# Mutating a minibinder against an HTH cro/C1-type domain-containing protein

The target was an HTH cro/C1-type domain-containing protein from Betaproteobacteria.

Target sequence: MTTQLGKELKKLRIDLGITLMGLSELVGLSPAFLSAIETGRKRVPDNFLDLLASKIPTVANDRQRFEVLINQARKEVRMPLESSNYQDAALATEFARRFSSLSTEEKSRLHSILGGK

Starting binder: NILSEEDIKELNDIGEDMDRFVDAEMESDNFRENPELMKMYRKIIKRISKLFKKYKGLEKVGEDIYYFYYDLEEELKAQ

Predicted complex (target, then binder):
Amino acid sequence: MTTQLGKELKKLRIDLGITLMGLSELVGLSPAFLSAIETGRKRVPDNFLDLLASKIPTVANDRQRFEVLINQARKEVRMPLESSNYQDAALATEFARRFSSLSTEEKSRLHSILGGK
Amino acid sequence: NILSEEDIKELNDIGEDMDRFVDAEMESDNFRENPELMKMYRKIIKRISKLFKKYKGLEKVGEDIYYFYYDLEEELKAQ
Repeated sequence: MTTQLGKELKKLRIDLGITLMGLSELVGLSPAFLSAIETGRKRVPDNFLDLLASKIPTVANDRQRFEVLINQARKEVRMPLESSNYQDAALATEFARRFSSLSTEEKSRLHSILGGK
Repeated sequence: NILSEEDIKELNDIGEDMDRFVDAEMESDNFRENPELMKMYRKIIKRISKLFKKYKGLEKVGEDIYYFYYDLEEELKAQ
């Protein structure tokens, strides 16, 4: 069983011409840990995106997409609220509470607001 | 291509040991410099390698041992 992140990591290894052991040596995680990340059996480490991007230019040039893939595998997005006033923190909190219940139309309107095109 | 019940049990035991290894690695900064983690890792690989010798299909995934191991488990569930 493989997550979307796992499929993309396997494709990355194939495109680079390296094995799972080769990726292990690049990022400093065991092949067992990488396999567990790729199949969703263990939580993706907090520094995983930085490890990949620092060693693999393809990931560095596609950082946003890998960030989404990693957050999808974690089933979590963190929203730091440093310097947020109460109203902004309340808005962020309500957004987080309601995200899973937003309709397809509501999500589409959010994409328009955030994407700018 | 069908594994014996004894070999299926061994695969399950290896899987449990791999989970324990990864949990220990998650608490470590560099598994390659940790002698206890390296000992666990080599023991797991040795056990997997024994199964590779026994079943012809297993040798084709030597570089992605853990992927093949979990893929094989899924195949057995589907049968």

All structures and binding effects described here were computed, and none were measured.

## F to M at position 31, Y to F at position 70

Together, these mutations lowered predicted affinity. The binder's loop residue F31 had rested against target L29 and S30, and Y70, in helix 3, against target R41. The mutant could not be placed reliably, and neither change could be singled out.

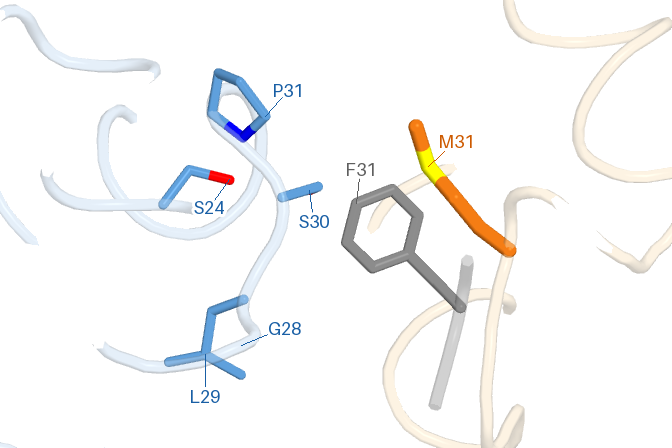
F to M at position 31 near target L29, S30 and P31, with the old side chain gray, the new one orange and target residues blue. Only one of the repeated predictions is pictured each time, with dashes for its possible hydrogen bonds; the discussion ignores those that don't recur across predictions.

## E to L at position 73

Relative to the running best, L73 was predicted to bind about the same. Neither side chain at this helix 3 position kept steady contact with the target, so the starting design stayed.

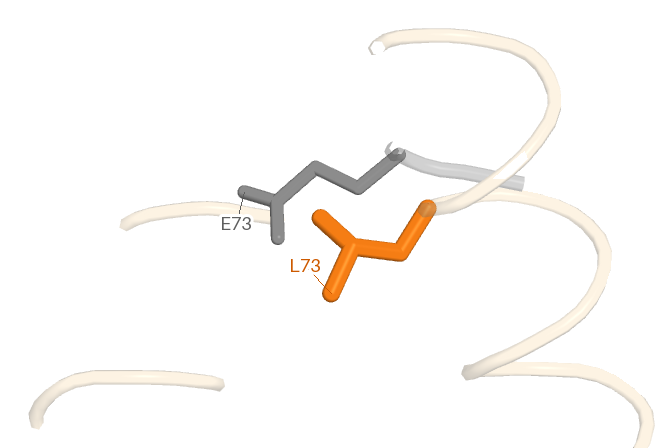
E to L at position 73, with no target residue close enough to draw.

## M to E at position 26, Y to F at position 66

This mutant was expected to bind more tightly, and it became the running best. In helix 1, M26 had lain against target F33 and K42; E26 kept the F33 contact and formed a salt bridge with K42. In helix 3, F66 still touched target P31 and A32 but no longer S35. The charge pairing was a plausible source of the gain, though neither mutation was tested alone.

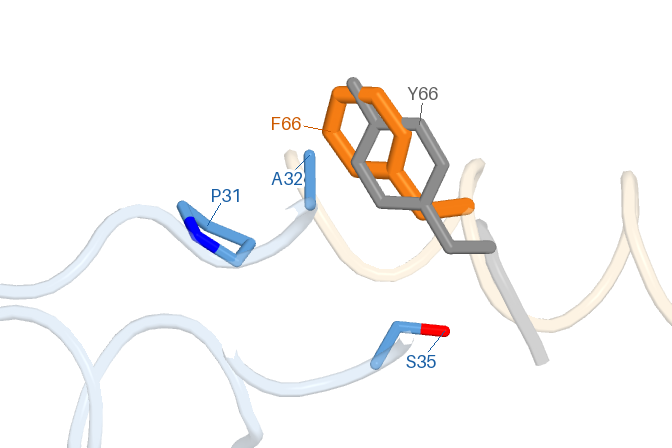
Y to F at position 66 beside target P31, A32 and S35.

## F to S at position 21, F to I at position 66, E to M at position 74

These changes cut predicted affinity sharply, leaving no dependable binding mode. Binder F21 and F66 had flanked target A32, while E74 had hydrogen-bonded to the backbone of target M1. Removing both rings probably stripped away useful nonpolar surface.

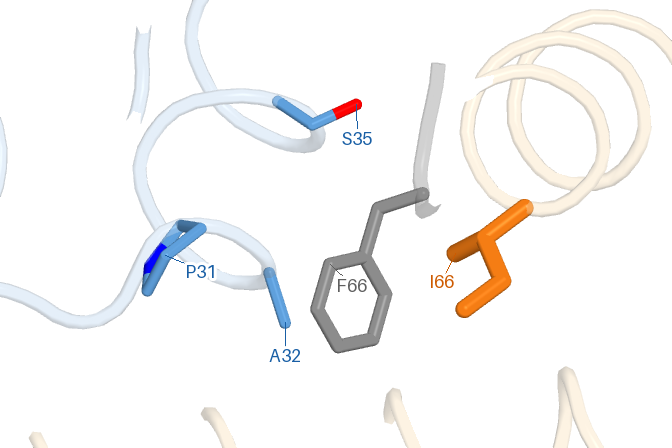
F to I at position 66, overlaid on the earlier pose, near target P31, A32 and S35.

## E to S at position 25, E to L at position 63, E to N at position 73

This mutant was predicted to bind far worse than the running best, and its placement was uncertain. Binder E25, in helix 1, had hydrogen-bonded to the backbone and side chain of target S30 and leaned against F33. Binder E63 had touched target M21 and P31, and binder E73 by now paired with target R41. Any of these losses could have mattered.

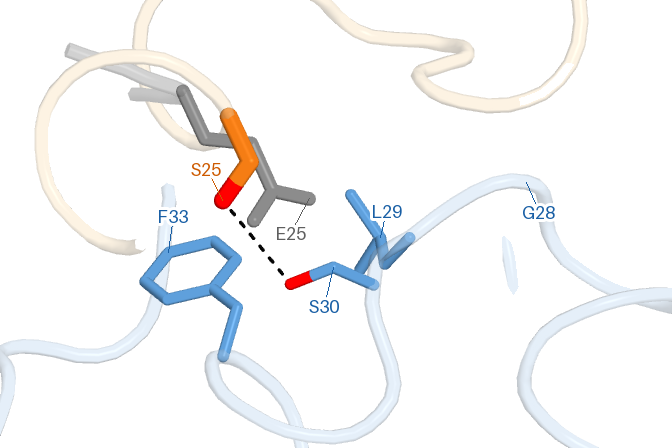
E to S at position 25 near target S30 and F33.

## F to L at position 21

The L21 mutant was expected to bind much less tightly, with no reliable pose. Binder F21, in helix 1, had covered target S30 and A32. Leucine is also hydrophobic, so the ring's size or flat shape seemed to matter.

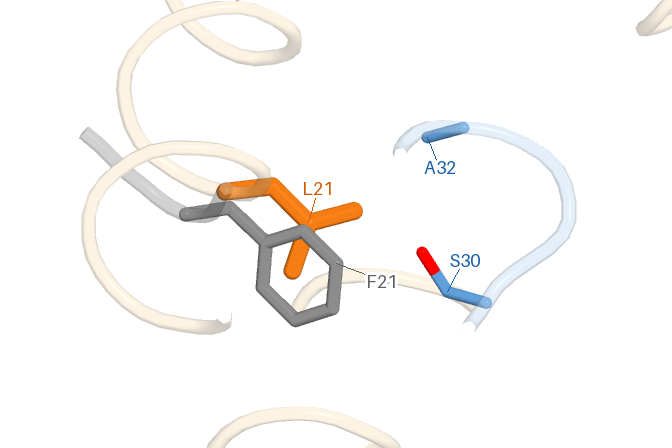
F to L at position 21 beside target S30 and A32.

## F to W at position 31

Tryptophan here raised predicted affinity and was carried forward. In the running best, binder F31 touched only target S30, whereas W31 spanned L29, S30 and P31. The broader coverage apparently outweighed the loss of binder E74's hydrogen bond to target M1.

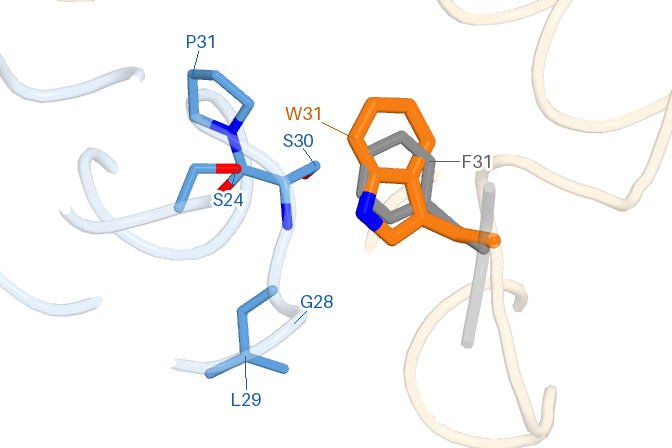
F to W at position 31 beside target L29, S30 and P31.

## Y to F at position 41, F to Y at position 66

Relative to the running best, this mutant was computed to bind far worse. Binder Y41, in helix 2, and F66 had both met target P31, and moving a hydroxyl from one ring to the other left no trustworthy pose. Tyrosine at 66 had been accommodated in the starting design, so the context may have mattered.

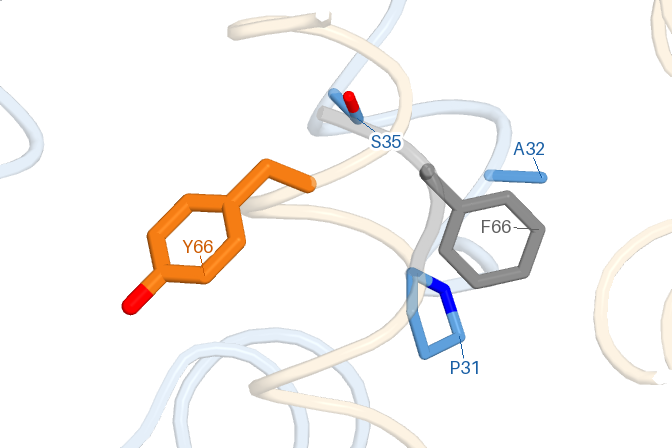
F to Y at position 66, overlaid on the earlier pose, near target P31, A32 and S35.

## G to V at position 15, D to E at position 19, Y to W at position 67

This mutant was expected to bind less tightly. In helix 1, G15 had grazed target R41 and D19 had formed a salt bridge with it; neither replacement held a contact. Binder Y67 had hydrogen-bonded to target E38 and lain against K10, S35 and T39, whereas W67, lacking that hydroxyl, only brushed the surface. Binder Y70 and E73 also lost contacts, so the damage looked widespread.

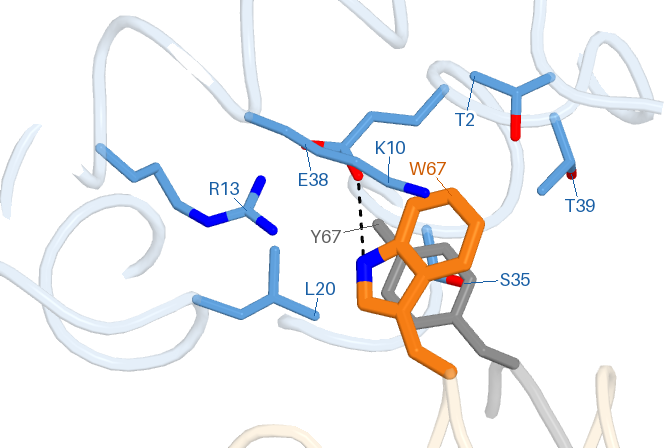
Y to W at position 67 near target K10, S35, E38 and T39.

## Y to F at position 41

On its own, F41 lowered predicted affinity, though less than it had alongside Y66. The ring still met target P31. Elsewhere, binder E63 gained a hydrogen bond to target T19 and binder D19 lost its salt bridge to target R41. The local contacts did not explain the hydroxyl's value.

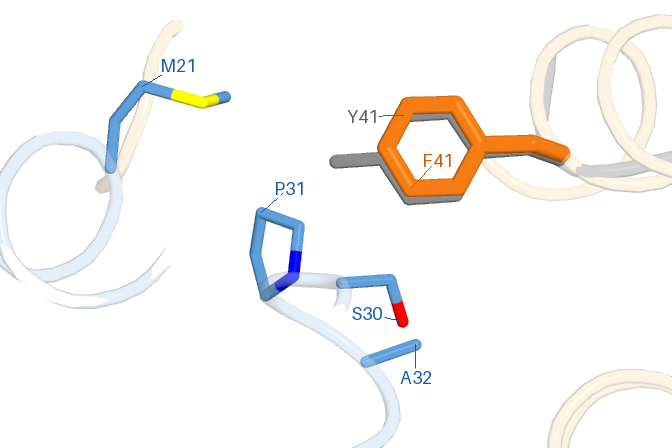
Y to F at position 41 beside target P31 and A32.

## E to D at position 25, E to L at position 73

This mutant was predicted to bind far worse than the running best. Binder D25 kept the hydrogen bonds to target S30 and the contact with F33, but the shorter side chain no longer nestled against S30. Both L73 and D19 of the binder lost salt bridges to target R41, although binder R32 gained one with target E25. L73 had been harmless when that position made no contact, but here it could have shared the blame.

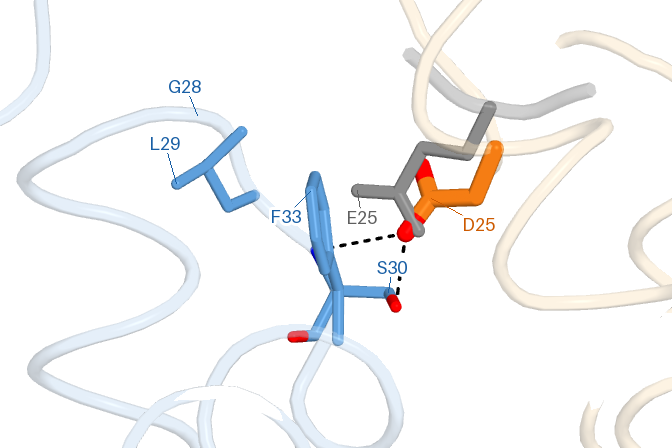
E to D at position 25 near target S30 and F33.

## E to M at position 25

The M25 mutant was expected to bind much less tightly and had no convincing placement. Methionine has roughly glutamate's reach but no carboxylate, which suggested that the hydrogen bonds to target S30 were important.

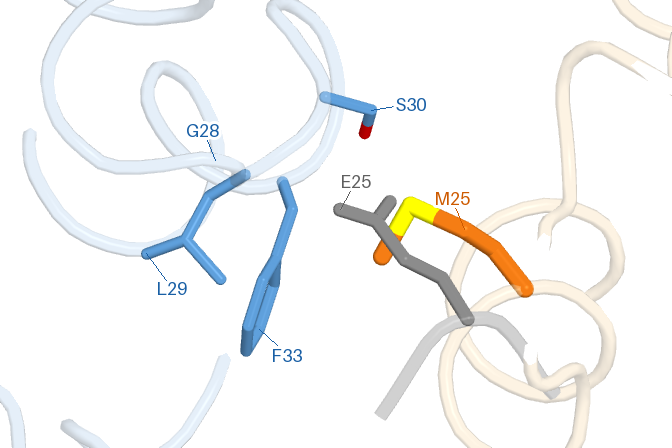
E to M at position 25 near target S30 and F33.

## V to L at position 22

Leucine here raised predicted affinity and joined the running best. Binder V22, in helix 1, had touched target F33 and K42; L22 also reached A32, probably filling this largely nonpolar patch better. Binder M18 now met target A32 too, and binder E63 and Y70 gained polar contacts with target R13 and S35, respectively, while D19 lost its salt bridge to target R41.

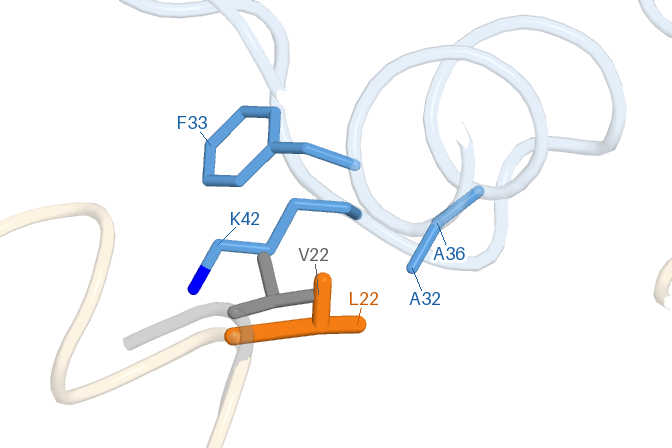
V to L at position 22 among target A32, F33, A36 and K42.

## E to I at position 25

Relative to the running best, I25 was computed to bind far worse, with no dependable pose. Like methionine, isoleucine could not replace glutamate's hydrogen bonds to target S30, and hydrophobic bulk near target F33 seemed no compensation.

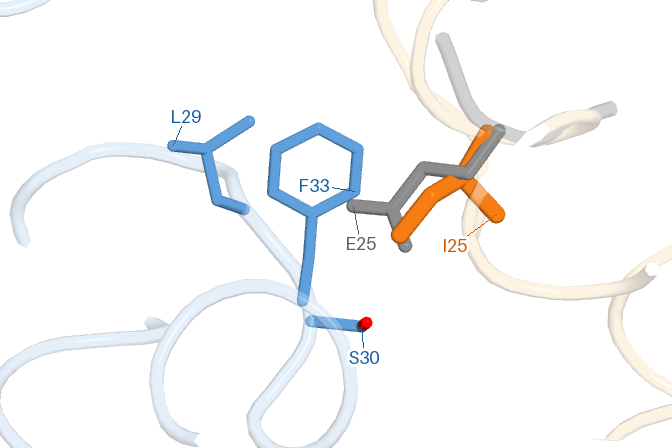
E to I at position 25, overlaid on the earlier pose, near target L29, S30 and F33.

## D to E at position 71

The E71 mutant was expected to bind about as well as the running best and was not kept. Neither acid at this helix 3 position steadily engaged the target, and losing a hydrogen bond from binder E74 to target M1 made little apparent difference.

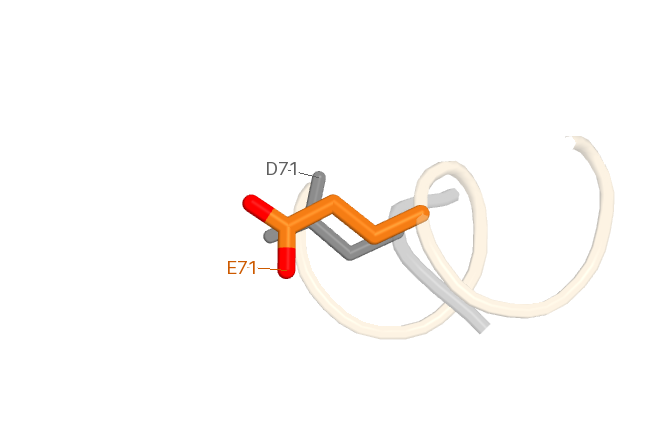
D to E at position 71, with no target residue close enough to draw.

## E to K at position 63

This charge reversal lowered predicted affinity. The binder's loop residue E63 had paired with target R13 and hydrogen-bonded to the L20 backbone; K63 did neither, perhaps repelled by the arginine. The binder shifted, gaining a hydrogen bond from R32 to target S24 but losing some nonpolar contacts at its F21, L22 and F66.

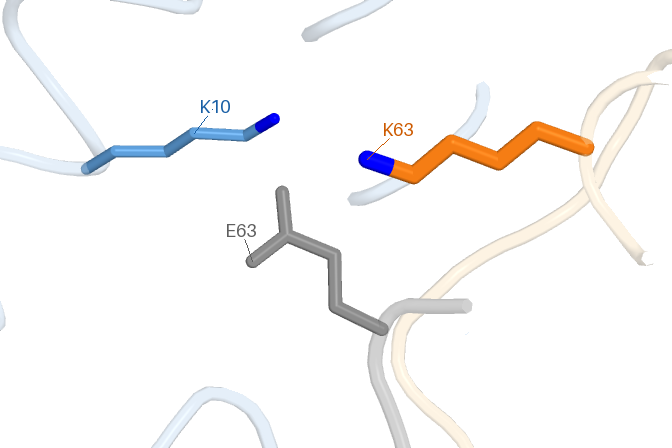
E to K at position 63, with the old binder overlaid on the new pose, near target K10.

## W to F at position 31, E to N at position 63, Y to F at position 70

This mutant was predicted to bind better and became the running best, despite giving up contacts at each mutated site. Binder F31 kept target L29 and S30 but lost P31. N63 abandoned target R13 and L20, and F70 lost tyrosine's hydrogen bonds to target S35 and A36.

The binder shifted, and its F66 left target P31 and A32. In exchange, binder L22 reached target A36, while the G15 backbone and D19 engaged target R41. The gain probably came from this new seating, and no single mutation could be credited.

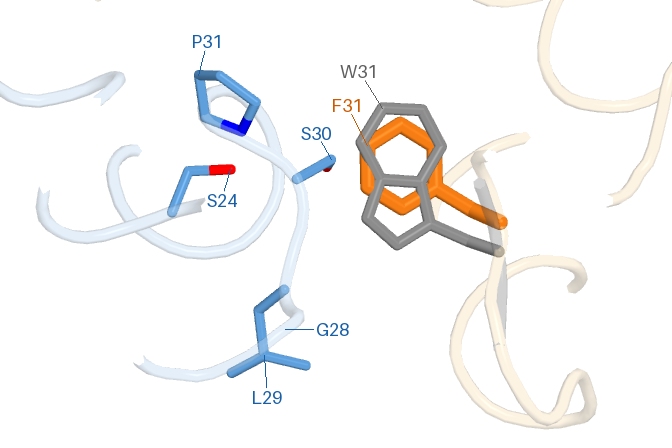
W to F at position 31 beside target L29, S30 and P31.

## N to D at position 63, D to E at position 64, L to K at position 72

This mutant was expected to bind much less tightly. In helix 3, D64 had touched target T39 and paired with R41, and L72 had grazed target L20, M21 and P31. Neither replacement held on, and position 63 remained unengaged. The binder shifted again, losing the newly gained contacts at G15, D19 and L22. Disrupting the grip on target R41 was a likely contributor.

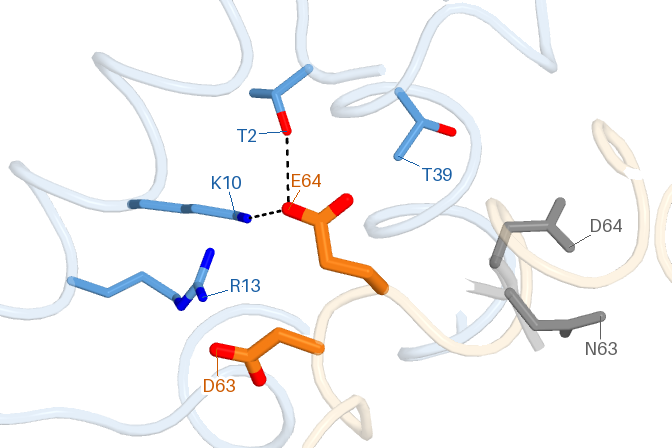
D to E at position 64 and N to D at position 63, with the old binder overlaid on the new pose, near target K10, R13 and T39.

## What the predictions favored for this target

The best design carried L22, E26, N63, F66 and F70, with position 31 back to phenylalanine. It had a confidently modelled interface and was predicted to bind far better than the start.

Final binder: NILSEEDIKELNDIGEDMDRFLDAEEESDNFRENPELMKMYRKIIKRISKLFKKYKGLEKVGNDIFYFYFDLEEELKAQ

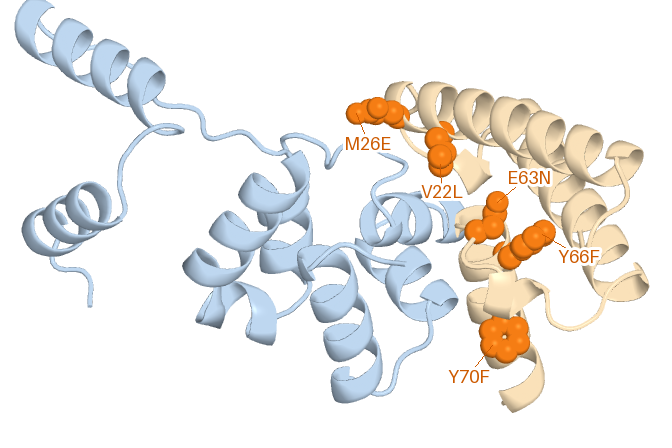
The final complex, with the target pale blue, the binder pale orange and side chains differing from the start as orange spheres.

The predictions favored nonpolar cover over target L29 to F33, supplied by binder F21, L22, Y41 and an aromatic residue at 31, with M18 and F68 also contributing in the final pose. Binder E25 appeared central, probably needing both its carboxylate and its length to fit target S30.

Around this patch, binder acids met the target's positive charges: D19 and D64 at R41, D23 and E26 at K42, and D71 and E75 at R13. Binder Y67 hydrogen-bonded to target E38. Most of these polar contacts were never tested individually, and helix 3 changed partners as the pose moved.

The predictions argued against replacing binder E25, shrinking the ring at 21, removing the hydroxyl at 41, placing lysine at 63, or loosening the acids' hold on target R41.